Student: What is the target, and where does the binder sit on it?

Tutor: It is a PIN domain-containing protein from Candidatus Gottesmanbacteria. The site is a group of helices and adjoining loops, with hydrophobic and charged side chains side by side.

Student: The target sequence is MALYVLDSFALLAFLQKESGSGRVNDLLEKARKKQATVLFSEISLGEVYYILIRALGLEEANVMLAHILALPMTMTPVVRDSVLMAAQYKARGAISYADCFVVALAVAEHATVVTGDREFTAFEKDVDILWIDAP

The starting design, an 81-residue minibinder, is MSEAKELLEKHYDNGYSSPNAAVSFFFDYIAERRKENGDGDDDSSSSVSLSSLSPEDRKLYIEFLSENVKEIQKEEEEEEQ

In silico complex, binder last:
């Protein structure tokens, strides 16, 4: 069974129907049918949440949060080992700390990162990447 | 019955009641409604996104998702019993 990790970019593209939304929806549909597993870090959940609060306000962001939590994804809790692994990736360069948690999770689970954030090109040798908005 | 609840019933009638399918369903609904109303923006601007929704349609989106979450939670509670 294929394992995927969505980053915050991919989930926001899906929720907002932006470029790449269709590929994210296809993966979520496979996960609903038990044909794939889609992982999502709780760090990425927090990132999506604060972005939605800024865009929509707290009340509407809470509706979106409830919807996100109902999606066919497996939420990955943050533990010390994942924090320390993400910190090692953060020390390598100017990628965001939240993205380092995505990479750390994908490496630990042998999963493919699903994103449209081109900053992930820095990790192409560490993880497989599925680009949601590739031509 | 509210417009959001009517849309939710139509979504379930299409055989896809999953939370992820609801997003595609809503935006397809808005796109079709815009074509039926003869809006000047035609097929060349092919996608409808959250940023392109009117304030009223954004409110409808949030209400639709809220109703869908309530229905999913209701189903989960019934299964646990």
């Amino acid at each position: 069974m294929a394992l995927y990790v969505l980053d915050s970019f991919a989930l926001l593209a899906f929720l907002q129907k932006e470029s790449g939304s269709g590929r994210v929806n296809d993966l979520l549909e496979k996960a609903r049918k038990k044909q794939a597993t889609v992982l999502f870090s709780e760090i990425s959940l927090g990132e999506v949440y604060y972005i939605l609060i800024r865009a929509l306000g707290l009340e509407e962001a809470n509706v979106m949060l409830a919807h996100i939590l109902a999606l066919p994804m497996t939420m990955t809790p943050v533990v010390r080992d994942s924090v320390l692994m993400a910190a090692q990736y953060k020390a390598r360069g100017a990628i965001s700390y939240a993205d380092c948690f995505v990479v750390a999770l994908a490496v630990a689970e042998h999963a493919t990162v699903v994103t449209g954030d081109r900053e992930f090109t820095a990790f192409e040798k560490d993880v497989d990447i599925l680009w949601i908005d590739a031509p | 019955m509210s417009e959001a609840k009517e849309l939710l019933e139509k979504h379930y009638d299409n055989g896809y009641s999953s939370p992820n399918a609801a997003v595609s369903f809503f935006f397809d609904y808005i796109a079709e409604r815009r074509k039926e109303n003869g809006d000047g923006d035609d097929d060349s601007s092919s996608s409808v996104s959250l940023s392109s929704l009117s304030p009223e349609d954004r409110k409808l989106y949030i209400e639709f998702l809220s109703e869908n979450v309530k229905e999913i939670q209701k189903e989960e509670e019934e299964e646990e019993q």

How are changes to it judged?

Tutor: Each design is compared with the parent sequence, the best one so far. All structures and binding outcomes come from a model's assessment of the interface, not from measurement.

Student: Does V23Y+S49A+I62V show enhanced predicted affinity over the starting design?

Tutor: No, greatly diminished. In the parent, Val23 in binder helix 2 rests on target Phe14, loop residue Ser49 meets target Lys17, and Ile62 in helix 3 lies against target Glu60, Val63 and Met64. The variant cannot be placed reliably. Tyrosine may be too bulky, or valine too short, but the effects cannot be separated.

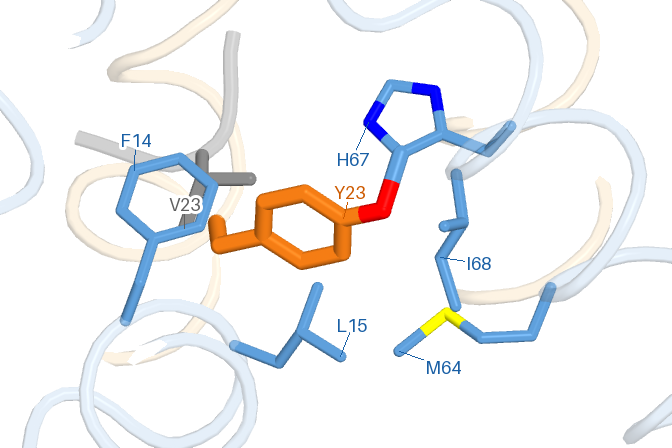
V23Y near target Phe14, Leu15 and His67, with the old side chain gray, the new one orange and target residues blue. In every panel, a dashed line is a polar contact in that particular model; the text goes by what most predictions agree on, which may be fewer bonds.

Student: How does S49T+L50F look for binding?

Tutor: Promising: predicted binding improves, and this becomes the parent sequence. In the binder's loop, Thr49 contacts target Glu18, where serine met Lys17. Phe50 keeps leucine's packing and backbone-to-backbone hydrogen bond with target Gln16 and also reaches target Leu56. That added hydrophobic contact plausibly helps, though threonine may contribute too.

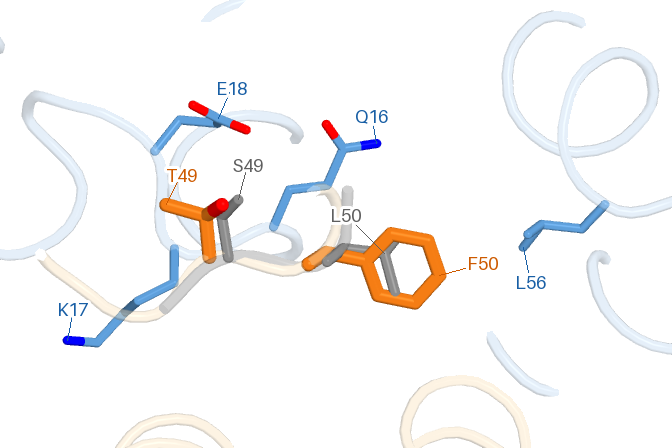
S49T and L50F beside target Gln16, Lys17, Glu18 and Leu56.

Student: Would you classify N20Q+I62R as enhancing, neutral or detrimental?

Tutor: Strongly detrimental, by prediction. Asn20 in binder helix 2 touches target Phe14 and Leu28 and hydrogen-bonds to Asn25 and Glu29. The variant has no dependable binding position. Glutamine may be too long there, or arginine may put a charge where binder Ile62 covers the nonpolar target Val63 and Met64.

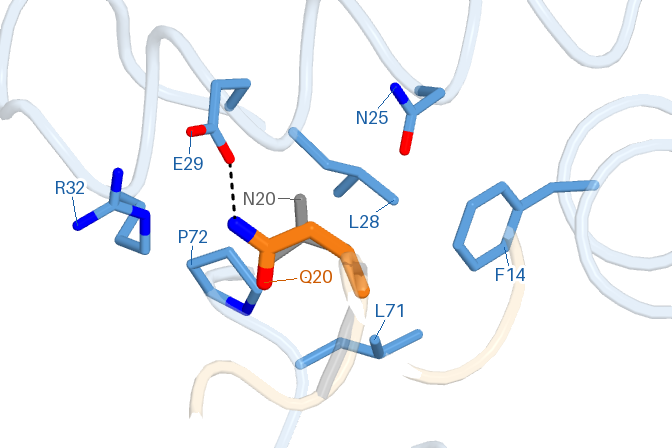
N20Q among target Phe14, Asn25, Leu28 and Glu29.

Student: Is the target expected to be bound less tightly after Y16I+S18R+P19G?

Tutor: Yes, less tightly. In the binder's loop, Ile16 loses tyrosine's contact with target Arg32, and Arg18 only grazes that like-charged residue. Pro19, in helix 2, sits against target His67, Ala70 and Leu71, with a backbone hydrogen bond to His67. Glycine merely brushes His67 and Leu71. Binder Ile72 gains contact with target Ala70, apparently too little to compensate.

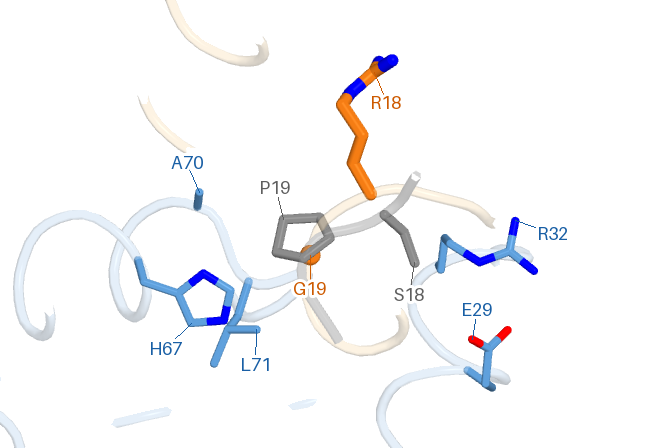
P19G and S18R near target Arg32, His67, Ala70 and Leu71.

Student: Can you tell me whether F27M+S51G improves or worsens binding?

Tutor: The model says it worsens it greatly. Met27 in binder helix 2 still meets target Lys17, and loop residue 51 still just skims target Glu18, while binder Pro19 loses target Leu71. These contacts hardly explain so large a drop. A flat ring may suit lysine's long chain better, or glycine may loosen the loop.

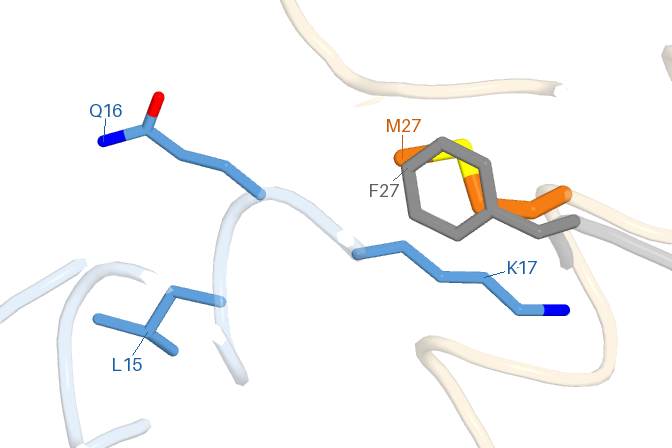
F27M beside target Leu15, Gln16 and Lys17.

Student: Does S18Q+F27G show enhanced affinity in the model?

Tutor: No, sharply diminished, and the placement is uncertain. Binder Ser18 has only glancing contact with target Glu29 and Arg32. I suspect Gly27 more, since it removes the ring against target Lys17 and tends to destabilize helices, but neither change appears alone.

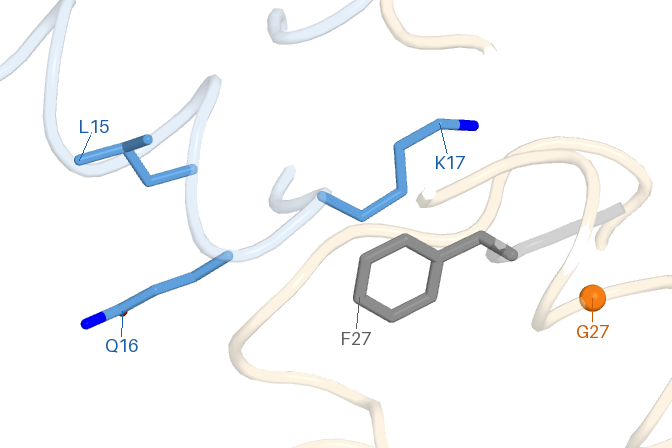
F27G laid onto the parent's pose, near target Leu15, Gln16 and Lys17.

Student: How does S18P+F27W+S66D look?

Tutor: Very poor; predicted binding deteriorates badly, with no trustworthy complex to inspect. Proline restricts the binder's loop, tryptophan enlarges the ring facing target Lys17, and aspartate brings a negative charge to helix 3, where Ser66 touches target Val63. Any of them could be responsible.

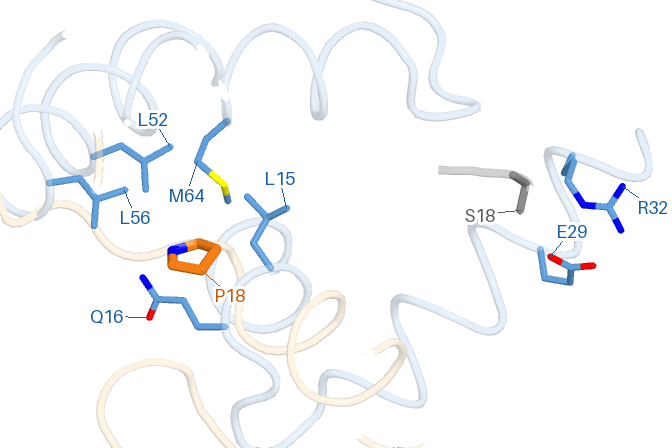
S18P laid onto the parent's pose, with target residues including Glu29 and Arg32.

Student: How would you classify P19A+Y61F?

Tutor: As highly detrimental to predicted affinity. Binder Ala19 keeps proline's contacts, including the hydrogen bond to target His67. In helix 3, Phe61 lacks the hydroxyl through which tyrosine bonds to the backbone of target Leu15, and it leans on target Met64 instead. That lost bond is a likely cost, although proline's rigidity may also matter.

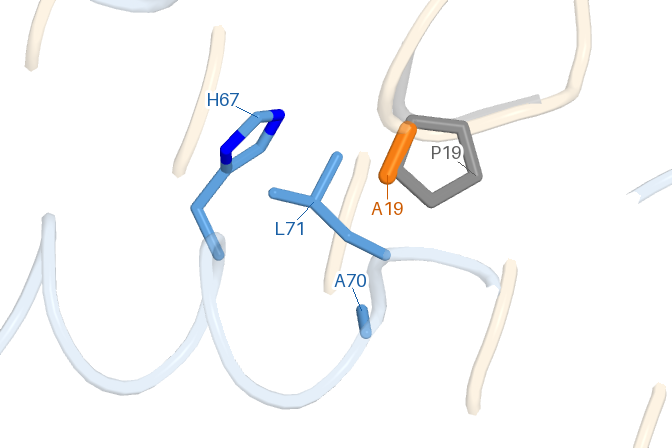
P19A against target His67, Ala70 and Leu71.

Student: Will Y61I+V69N bind the target less tightly?

Tutor: Yes, far less tightly according to the model, which finds no convincing arrangement. Binder Ile61 cannot make tyrosine's bond to target Leu15. Further along helix 3, Val69 lies against target Ala66 and His67, and asparagine is more polar and a poor helix former. Both could hurt.

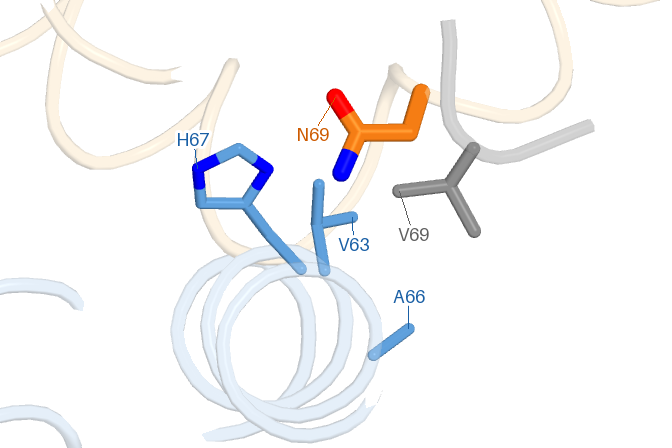
V69N laid onto the parent's pose, near target Val63, Ala66 and His67.

Student: Does N20V+E71Q improve or worsen binding?

Tutor: It is predicted to improve it, so both changes join the parent sequence. Binder Val20 gives up the hydrogen bonds to target Asn25 and Glu29 but nestles against Phe14, Leu28, Glu29 and Pro72. Position 71, in binder helix 3, has no steady target contact either way. My inference is that a compact nonpolar side chain suits this largely hydrophobic spot better than an amide.

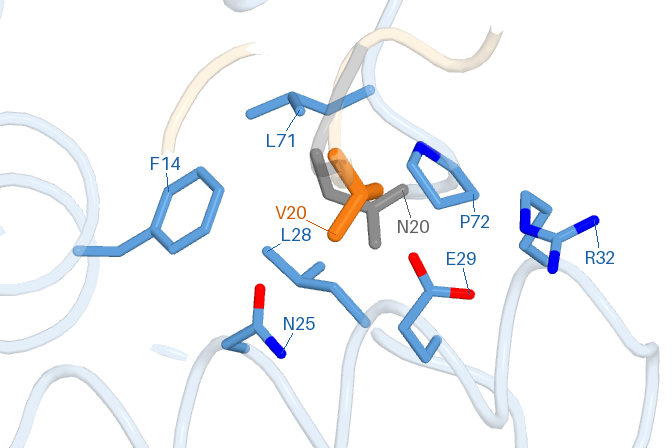
N20V among target Phe14, Leu28, Glu29 and Pro72.

Student: Does H11F+S66R+V69T show enhanced affinity over that parent?

Tutor: Yes, predicted affinity is enhanced, and all three carry forward. Binder Thr69 is shaped like valine and keeps the contact with target Ala66, while its hydroxyl can account for a new hydrogen bond to target His67. Binder Pro19 also gains packing against His67. Arg66 meets target Val63 as serine did, and Phe11 in binder helix 1 stays off the interface. The new bond is an appealing explanation, but it isn't isolated.

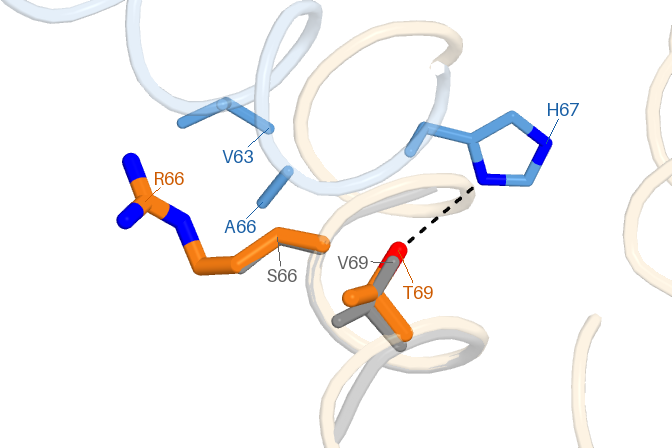
V69T and S66R facing target Val63, Ala66 and His67.

Student: How does E36R+S47N look for binding?

Tutor: Unremarkable, with predicted binding about unchanged, so the parent stays. Position 36 in binder helix 2 and position 47 in the loop make no lasting target contact before or after, which probably explains why even a charge reversal is tolerated.

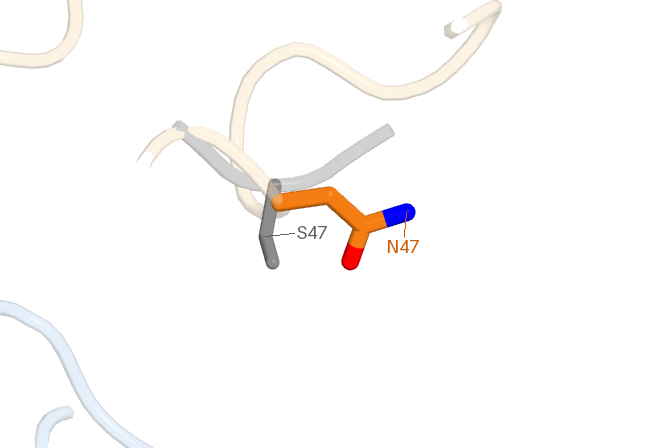
S47N, with no target residue close enough to be drawn.

Student: Is S24Q+S47N enhancing, neutral or detrimental?

Tutor: Neutral in the model. Ser24 in binder helix 2 only brushes target Lys17 and Asn25, whereas the longer glutamine hydrogen-bonds to Lys17. Meanwhile binder Thr49 loses target Glu18, and Asn47 remains uninvolved. The gain and loss may cancel.

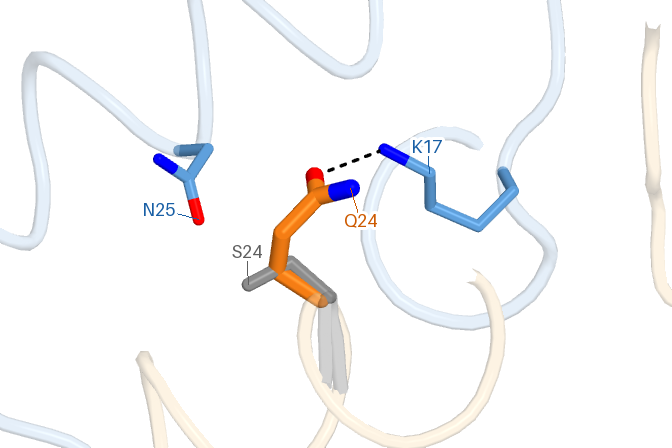
S24Q near target Lys17 and Asn25.

Student: Will the target be held less tightly after S18H+P19L?

Tutor: Yes, much less tightly, the prediction says. Binder His18 gains packing and a hydrogen bond with target Arg32. Leu19, however, keeps only its packing on target His67 and Ala70, losing Leu71 and the backbone bond to His67. Binder Thr69 loses its bond to His67 too. Disturbing that cluster seems to outweigh the gain.

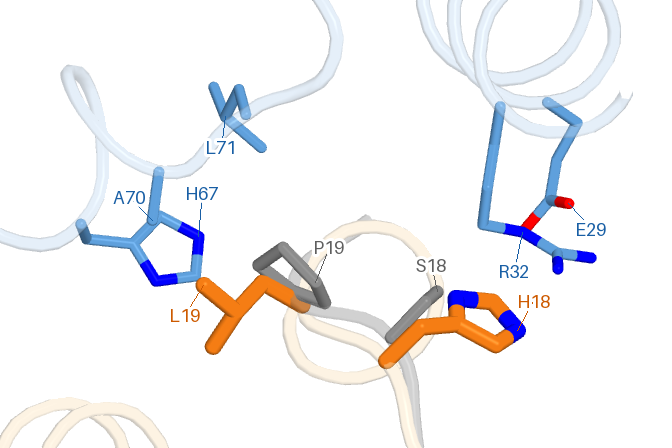
P19L and S18H near target Arg32, His67, Ala70 and Leu71.

Student: Does K10E+D39E improve or worsen things?

Tutor: Neither; predicted binding looks about the same. Position 10 in binder helix 1 and position 39 in the loop form no stable target contact with either side chain, so the charge swap and the longer acid presumably have little to act on.

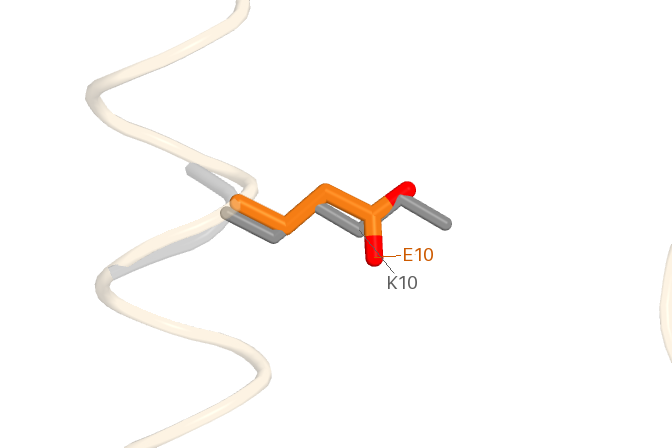
K10E, with no target residue near enough to be shown.

Student: Does L65M+R66W+T69D show enhanced predicted affinity?

Tutor: No, diminished. In binder helix 3, Met65 retains leucine's contacts with target Met64 and His67, and Trp66 still meets target Val63. Asp69 loses the bond to target His67 and scarcely reaches Ala66. Binder Tyr61 picks up target Met64, but Pro19 loses packing on target His67 and Leu71. The fit around His67 appears to loosen.

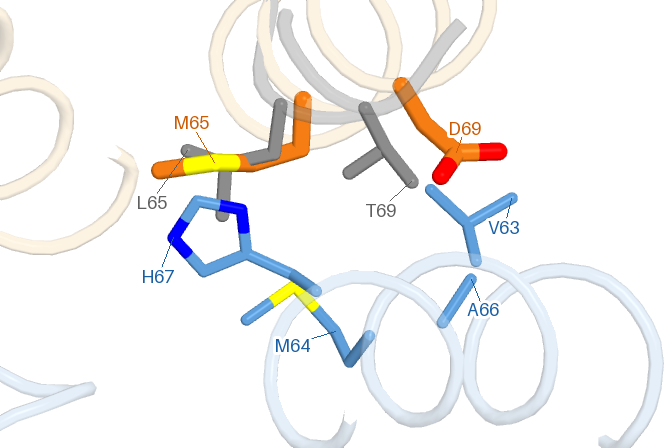
L65M and T69D beside target Val63, Met64, Ala66 and His67.

Student: How does E6K+S24Q look?

Tutor: Binding is expected to stay about level. Position 6 in binder helix 1 is away from the interface. Binder Gln24 again bonds to target Lys17, and binder Thr49 again loses target Glu18. With a different companion change, the same trade still brings no clear benefit.

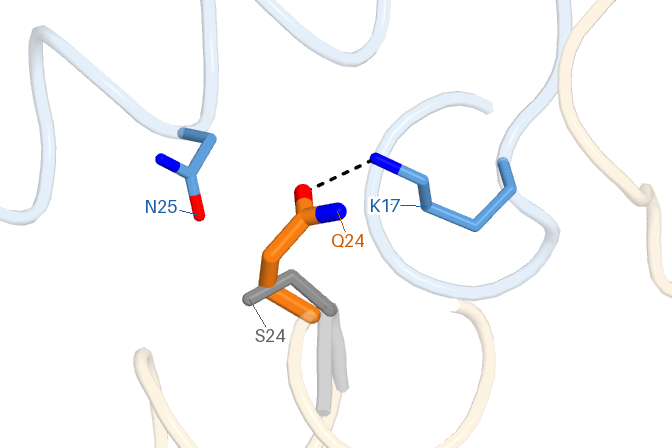
S24Q beside target Lys17 and Asn25.

Student: How would you classify L65F+R66H?

Tutor: Detrimental, as modelled. Both binder positions keep their partners, and binder Val23, Phe27 and Tyr61 gain target Leu15, Gln16 and Met64 respectively. Yet binder Pro19 loses packing on target His67 and Leu71, and Thr69 loses its bond to His67. The new rings may shift the helices, gaining contacts at the expense of more useful ones.

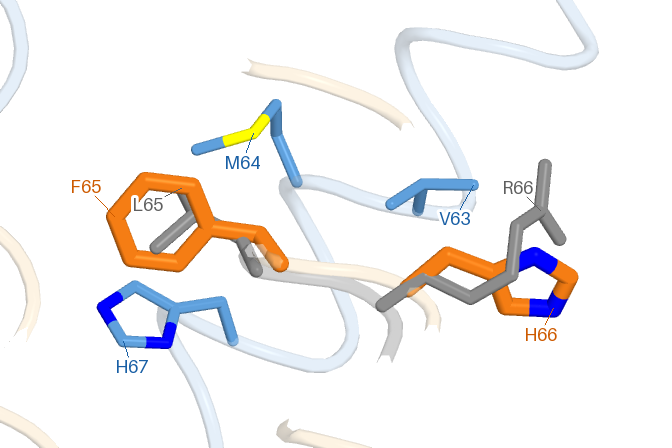
L65F and R66H facing target Val63, Met64 and His67.

Student: Is V23F+L65I expected to bind less tightly?

Tutor: Yes, far less tightly. Binder Phe23 extends beyond target Phe14 to Leu15 and His67, and Ile65 adds target Val63. Binder Ser18 bonds to target Glu29, while binder Tyr61 and Asn68 reach target Met64 and His67 respectively. The only loss is binder Pro19 against target Leu71, so contacts explain this poorly. Crowding by the ring is possible, and would fit the design with tyrosine at 23.

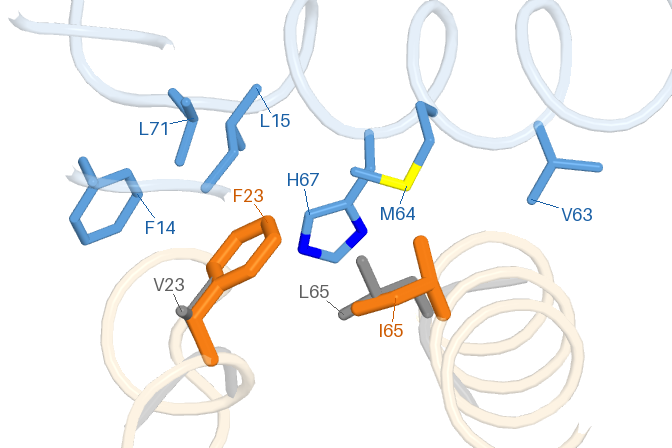
V23F and L65I among target Phe14, Leu15, Val63, Met64 and His67.

Student: Which design comes out best overall?

Tutor: The one carrying H11F+N20V+S49T+L50F+S66R+V69T+E71Q. It has a confidently modelled interface and is predicted to bind far better than the start.

Its sequence is MSEAKELLEKFYDNGYSSPVAAVSFFFDYIAERRKENGDGDDDSSSSVTFSSLSPEDRKLYIEFLRENTKQIQKEEEEEEQ

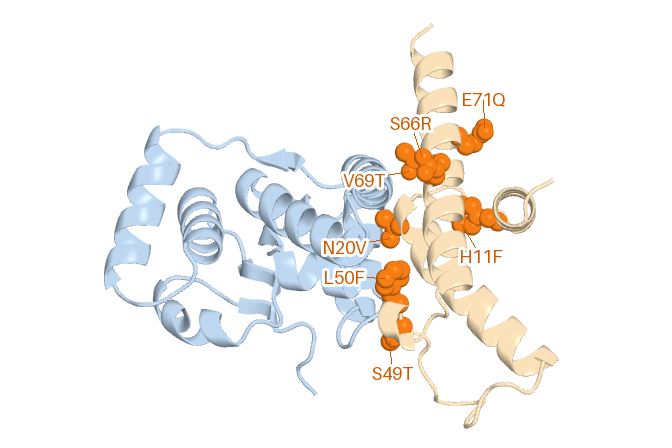
The whole final complex, with the target pale blue, the binder pale orange and side chains that differ from the start as orange spheres.

Student: So what does this target want from a binder?

Tutor: With the caveat that the changes always come in groups, the predictions favor compact nonpolar residues in binder helix 2: Pro19 against target His67, Ala70 and Leu71, and Val20 and Val23 around target Phe14. They also favor keeping binder Phe27 beside target Lys17. In the loop, they favor Thr49 by target Lys17 and Glu18, with an aromatic Phe50 reaching target Leu56 while its backbone pairs with target Gln16.

In helix 3, they favor the Tyr61 hydroxyl for the target's Leu15 backbone, and aliphatic Ile62 and Leu65 over the patch formed by target Val63, Met64 and His67. Binder Arg66 is accommodated by target Val63, and the small hydroxyl side chain of Thr69 bonds to target His67.

The predictions argue against replacing binder Pro19, Phe27 or Tyr61, putting rings at 23, or swapping Ile62 or Leu65, since every design that does so fares worse. Charge swaps away from the interface make little difference, and extra contacts bring no predicted gain in designs that also disturb the fit around target His67 and Leu71.